Minibinder design against a YbaB/EbfC family protein

The target is a YbaB/EbfC DNA-binding family protein from Nocardia farcinica.

Target sequence: MTEDLERLAGHVAELDAAVHAVRGTACSPDGSVYMEVDIYGAITRLQLTDFAMERGPQRLAQLVTTCHDRAHAAAVTAARAAHDSVRAQQDSRGLR

Starting binder sequence: SYGNRRFKAEVVEIEVNGRKYYALFFFLYDPDSEEPDRVFAVVVKSNGRILFREEVDPGKTIEERVEEVKEKIRRLQ

Predicted complex (target, then binder):
């Protein structure tokens, strides 16, 4: 096994770690729902106020679904940015 | 692929021993799947405070999930 294969594996692991570490966040316009998700859409943080609860279950479902869509889109965008940033760092190190 | 995953939320109002709760069920799907890959339950009191959170079996019916949530609420009281 060569040093080149070990270096490539290290670069892949670094990219993978950066992408998986990102979180996306969103809140409703009135601040009644706050959500944080990972890149796969799993909810890592959720906060609700009594104001959000006053809307009834159907409206609450719509509100959290919209908030989740926004948070997940933010996570995916952040993942792309994190990947590109780490890739640029790796390329810069190769030139030095 | 993580960018193409789908998400659905359902909220069920439940009552246990005269007290109202909301069970928020979050369904995560792989892009082309008709069945949820993962299901999470977040049970909240009427004021929005979370009583508990858990991952639930994606293979269960909504009725089974609701009954399990009710039973857990009873045990916490």
């Amino acid at each position: 096994m060569t040093e080149d294969l070990e270096r490539l594996a290290g670069h892949v692991a670094e990219l993978d770690a950066a992408v998986h570490a990102v979180r996306g966040t969103a809140c409703s316009p009135d601040g009644s729902v706050y959500m944080e998700v990972d890149i796969y859409g799993a909810i890592t943080r959720l906060q609700l106020t009594d104001f959000a609860m006053e809307r009834g279950p159907q409206r609450l479902a719509q509100l959290v679904t919209t908030c989740h869509d926004r948070a997940h889109a933010a996570a995916v965008t952040a993942a792309r940015a994190a990947h590109d940033s780490v890739r640029a760092q790796q390329d810069s190190r190769g030139l030095r | 692929s993580y960018g193409n995953r789908r998400f659905k939320a359902e909220v069920v109002e439940i009552e246990v021993n005269g007290r109202k709760y909301y069970a928020l069920f979050f369904f995560l799907y792989d892009p082309d799947s008709e069945e949820p890959d993962r299901v999470f339950a977040v049970v909240v009191k009427s004021n929005g405070r979370i009583l508990f959170r858990e991952e639930v079996d994606p293979g269960k019916t909504i009725e089974e999930r609701v009954e399990e949530v009710k039973e857990k609420i009873r045990r916490l009281q």

All structures and binding effects here are computed by a model rather than measured.

The first trial is F40D, and with this swap, binding is expected to increase relative to the starting design. The binder's F40, on strand 3, rests against target A42, whereas aspartate makes no lasting contact. Binder F7 picks up target V64. The ring appears dispensable, though the contacts do not clearly explain the gain. F40D becomes the baseline.

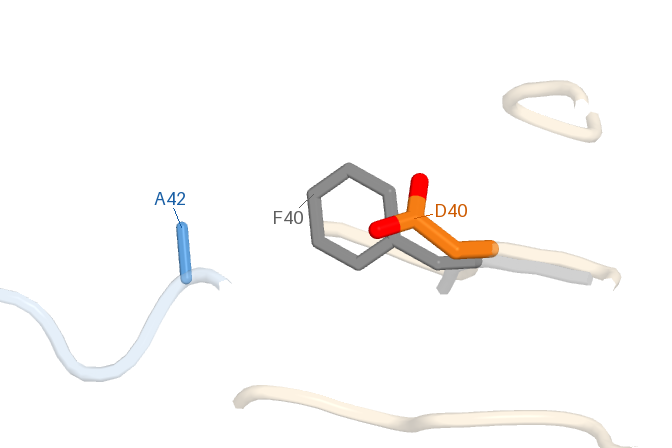
F40D near target A42, with the old side chain gray, the new one orange and target residues blue. Dashes in these pictures mark polar contacts in a single prediction; the discussion ignores those that don't recur across predictions.

Against the target, Y2W, F7W and A9L together make for a much worse predicted binder. In the binder's opening loop, W2 keeps target V19, I39 and Y40 and adds V76 and A79. On strand 1, W7 trades target I43, V64 and T65 for G41 and A42, while L9 packs against target A61 and V64. Binder V11 and F26 lose target L60 and L46, respectively. The combined bulk may unseat the sheet, but no single swap can be blamed.

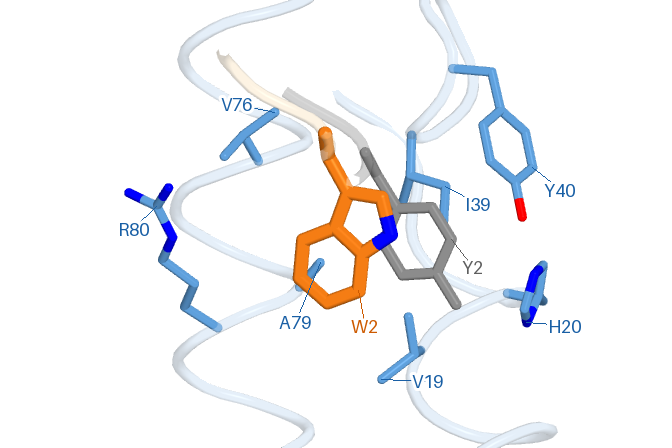
Y2W with target V19, I39, Y40, V76 and A79 among the residues drawn.

The binder bearing V11I is predicted to underperform the baseline. Valine on strand 1 meets P57, L60 and A61 of a target helix, but isoleucine keeps only P57. Both residues suit a strand, so the likely problem is that the extra carbon fits poorly against the helix. The baseline keeps valine.

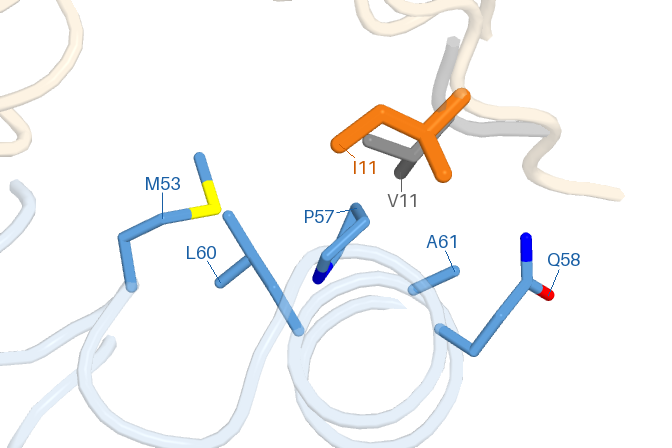
V11I beside target M53, P57, Q58, L60 and A61.

With V66I, binding is expected to stay about level with the baseline. This position lies in the binder's helix, and neither side chain has a steady contact with the target, which probably explains the indifference. The swap is not kept.

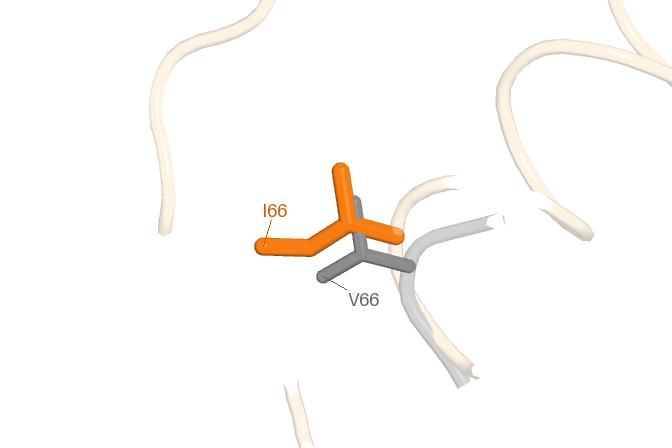
V66I, with no target residue close enough to be drawn.

G3L, Y22T and F26Y make for a much worse binder in the prediction. L3, in the opening loop, gains packing against target V76. On strand 2, Y22 hydrogen-bonds to the backbone of target M53 and covers M53, G56, P57 and L60, while the shorter threonine retains only the M53 packing. Y26 keeps target I43 but loses L46 and V64. Reduced hydrophobic coverage is a plausible cause, although the three effects cannot be separated.

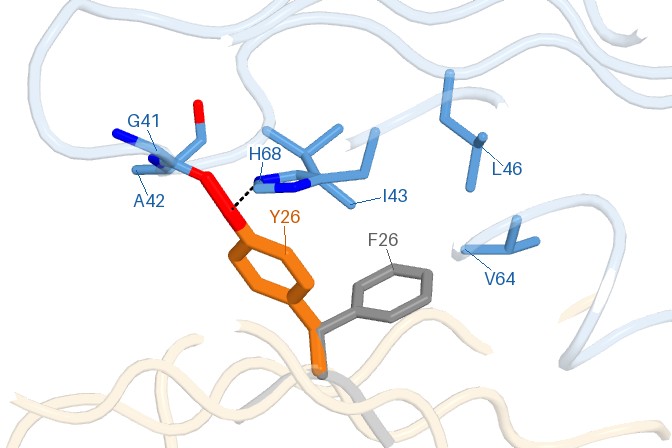
F26Y with target G41, A42, I43, L46, V64 and H68.

The binder bearing R5M, A9P and L28E is predicted to fall far below the baseline, and the model cannot place it reliably on the target. In the baseline, loop residue R5 lies against target Y40, A9 grazes target A61, V64 and T65, and L28 covers target G41 and A42. Proline removes a backbone NH from strand 1 and glutamate brings charge to a nonpolar contact. Either could be disruptive, as could losing the arginine.

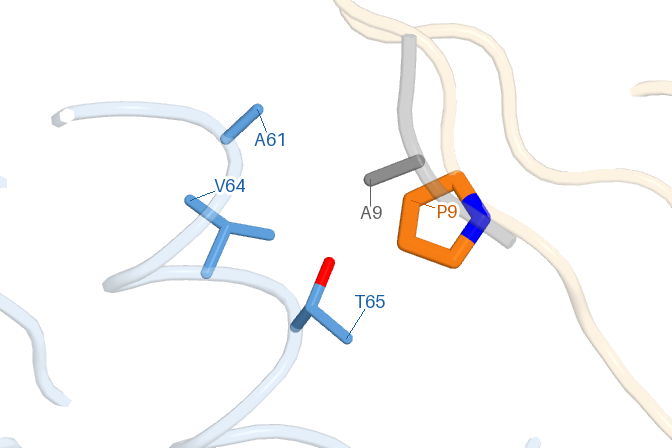
A9P near target A61, V64 and T65.

Once G3A, L28S and R53M are introduced, binding is expected to increase over the baseline. A3 only brushes target V76, and S28, on strand 2, gives up leucine's packing on target G41 and A42. On strand 4, methionine still packs against target I43, without arginine's backbone hydrogen bond. Binder F7 moves from target I43, V64 and T65 toward G41 and H72, and the backbone of binder A9 gains a hydrogen bond to target T65. The smaller residue at 28 may allow this resettling, but its share is not isolated. All three swaps join F40D in the baseline.

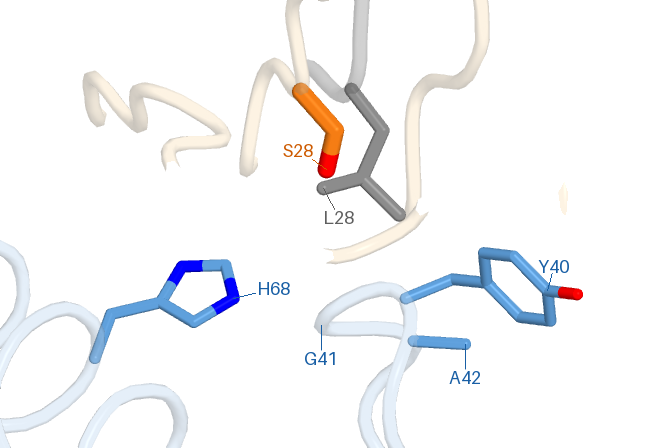
L28S with target Y40, G41, A42 and H68.

Y2F, F26Y and V44L yield a worse predicted binder. F2 preserves the tyrosine's contacts, so that hydroxyl has no evident role. Y26 forms a hydrogen bond to target H68 but loses M35 and L46, and L44, on strand 3, keeps target M53 but loses L48. The bond from binder A9 to target T65 also disappears. One new polar contact apparently fails to offset these losses, and the set is dropped.

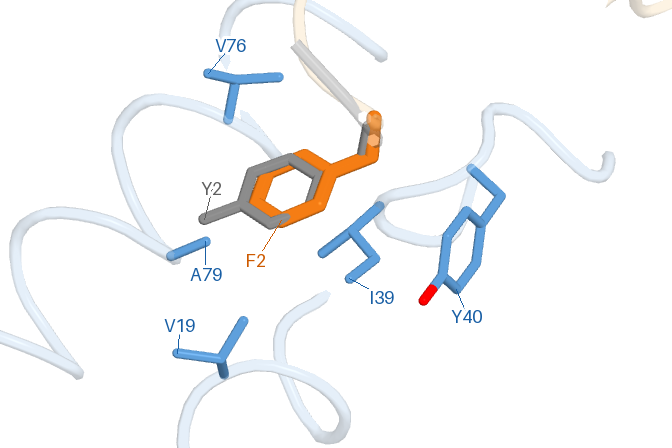
Y2F among target V19, I39, Y40, V76 and A79.

The binder carrying V11I, N47R and I50V is predicted to underperform the baseline by a wide margin. I11 again loses target L60. In the loop after strand 3, N47 makes a backbone-to-backbone hydrogen bond with target D50, but arginine only skims T49 and D50 despite its complementary charge. Shortening binder I50 to valine nearly removes its contact with target L46. V11I is already unfavorable alone, and the loop swaps may add to the damage.

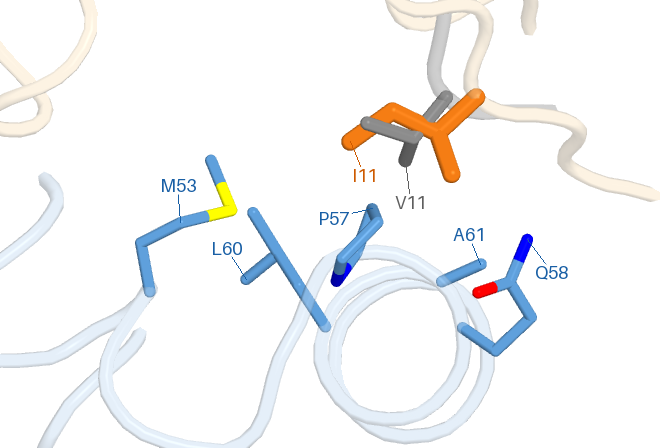
V11I with target M53, P57, Q58, L60 and A61.

With S28W, binding is expected to drop sharply from the baseline. Serine sits lightly near target G41 and H68, while tryptophan packs against I43. Binder F7 returns to target I43, V64 and T65, and binder Y2 loses target V19, V76 and its backbone hydrogen bond to H72. The large ring seems to gain a local contact at the cost of displacing the opening loop. Serine stays.

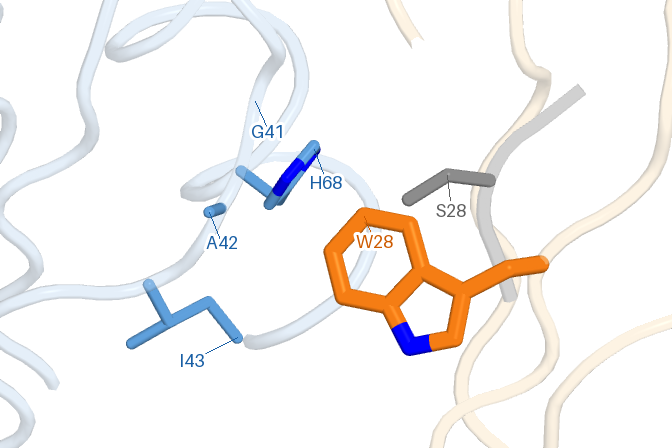
S28W beside target G41, A42, I43 and H68.

Y22Q makes for a much worse predicted binder, with no dependable bound arrangement. The baseline's tyrosine lies against target M53, and a flexible polar amide is probably a poor replacement for an aromatic face on methionine. This agrees with the earlier set containing Y22T, and here the swap is isolated.

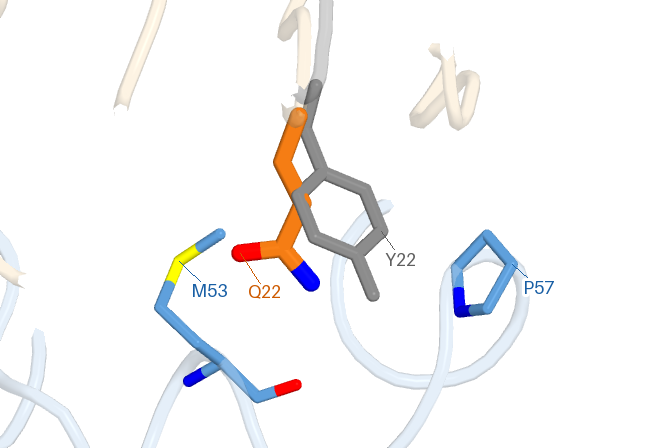
Y22Q laid onto the baseline's pose, near target M53 and P57.

The binder bearing A9S is predicted to perform like the baseline. Alanine's backbone hydrogen-bonds to target T65, while serine bonds to both T65 and the backbone of target A61. The additional bond may merely repay the cost of taking a hydroxyl out of water. The baseline retains alanine.

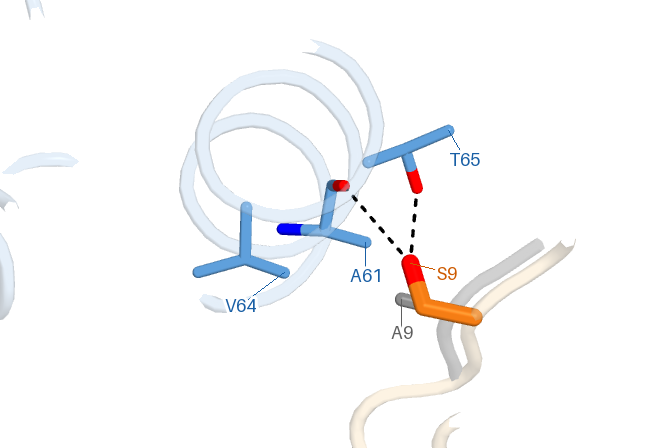
A9S near target A61, V64 and T65.

Once L24Q is made, binding is expected to decrease greatly relative to the baseline. Leucine on strand 2 packs against target L60, whereas glutamine makes only glancing contact with L60, A61 and V64. The binder shifts, its V11 loses target P57 and L60, and its A9 loses the bond to target T65. This hydrophobic patch likely offers an amide too little in exchange for water.

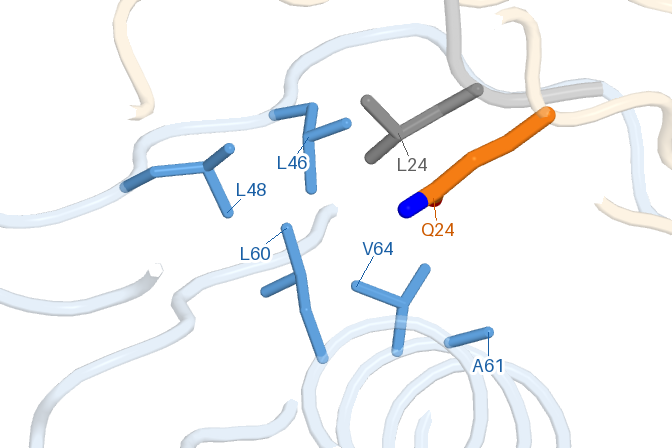
L24Q facing target L46, L48, L60, A61 and V64.

L24K also gives a much worse predicted binder, for which the model finds no convincing placement. Lysine puts a charge where leucine meets target L60. Together with glutamine, it suggests that this position needs a nonpolar side chain, so leucine remains.

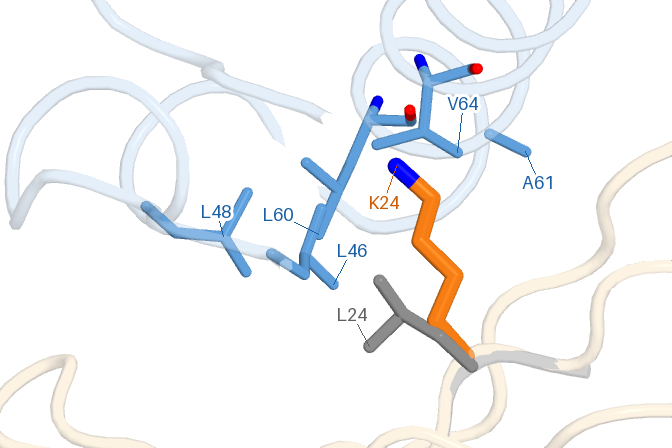
L24K laid onto the baseline's pose, facing target L46, L48, L60, A61 and V64.

The binder with K8E is expected to match the baseline. Lysine and glutamate at this strand 1 position both lie at the fringe of target T65. With so little contact, reversing the charge seems to matter little, and the swap is not adopted.

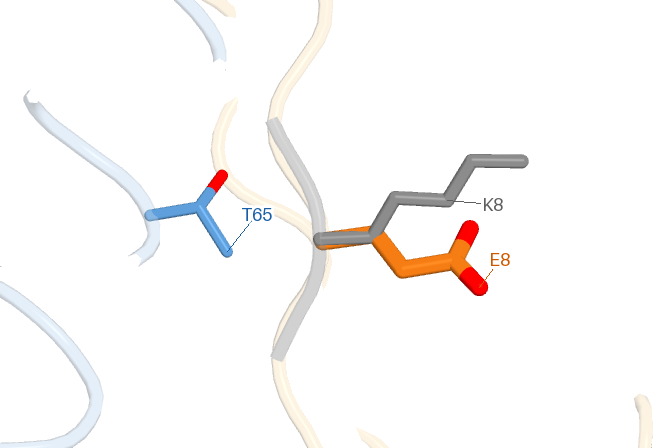
K8E near target T65.

With N4D, S28L and D40Q, binding is expected to stay about level. D4, in the opening loop, loses a faint contact with target H72. L28 regains target G41 and A42, and Q40 packs against target A42 and I43 and hydrogen-bonds to the I43 backbone. However, binder A9 loses its bond to target T65 and binder R38 leaves target A42. Gains and losses may cancel, and the baseline is unchanged.

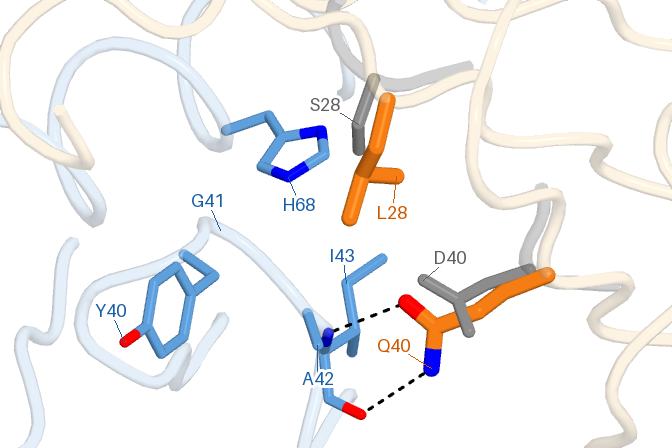
S28L and D40Q with target Y40, G41, A42, I43 and H68.

The best design carries G3A, L28S, F40D and R53M. It is predicted to bind far better than the starting design, and its interface is modelled with confidence.

Final binder sequence: SYANRRFKAEVVEIEVNGRKYYALFFFSYDPDSEEPDRVDAVVVKSNGRILFMEEVDPGKTIEERVEEVKEKIRRLQ

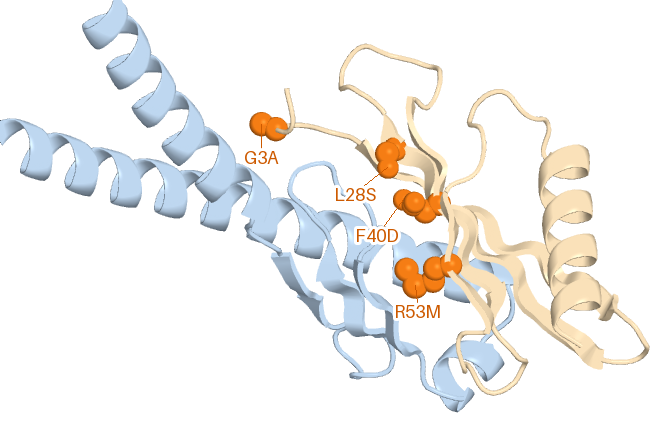
The final complex, with the target pale blue, the binder pale orange and side chains that differ from the start as orange spheres.

The predictions favor a binder sheet that lays closely fitted hydrophobic side chains over the target's L46, L48, M53, P57, L60 and V64. Single swaps give the clearest guidance: the binder does best with valine at 11, an aromatic residue like tyrosine at 22 and nonpolar leucine at 24. Binder F26, V44 and I50 also look worth keeping, though they change only alongside other swaps. At the other end, binder Y2 covers target V19, I39, Y40, V76 and A79, supported by binder R5 on target Y40 and binder F7 near target H68 and H72. Backbone hydrogen bonds from binder Y2, A9 and N47 reach target H72, T65 and D50, respectively.

On the binder, the predictions favor alanine or serine at 9, serine or leucine over tryptophan at 28, and aspartate over phenylalanine at 40, while 8 and 66 tolerate the changes tried. They argue against polar or charged residues at 24, removing the ring at 22, and added bulk at 11. An extra hydrogen bond or local contact brings no predicted benefit when it costs packing elsewhere.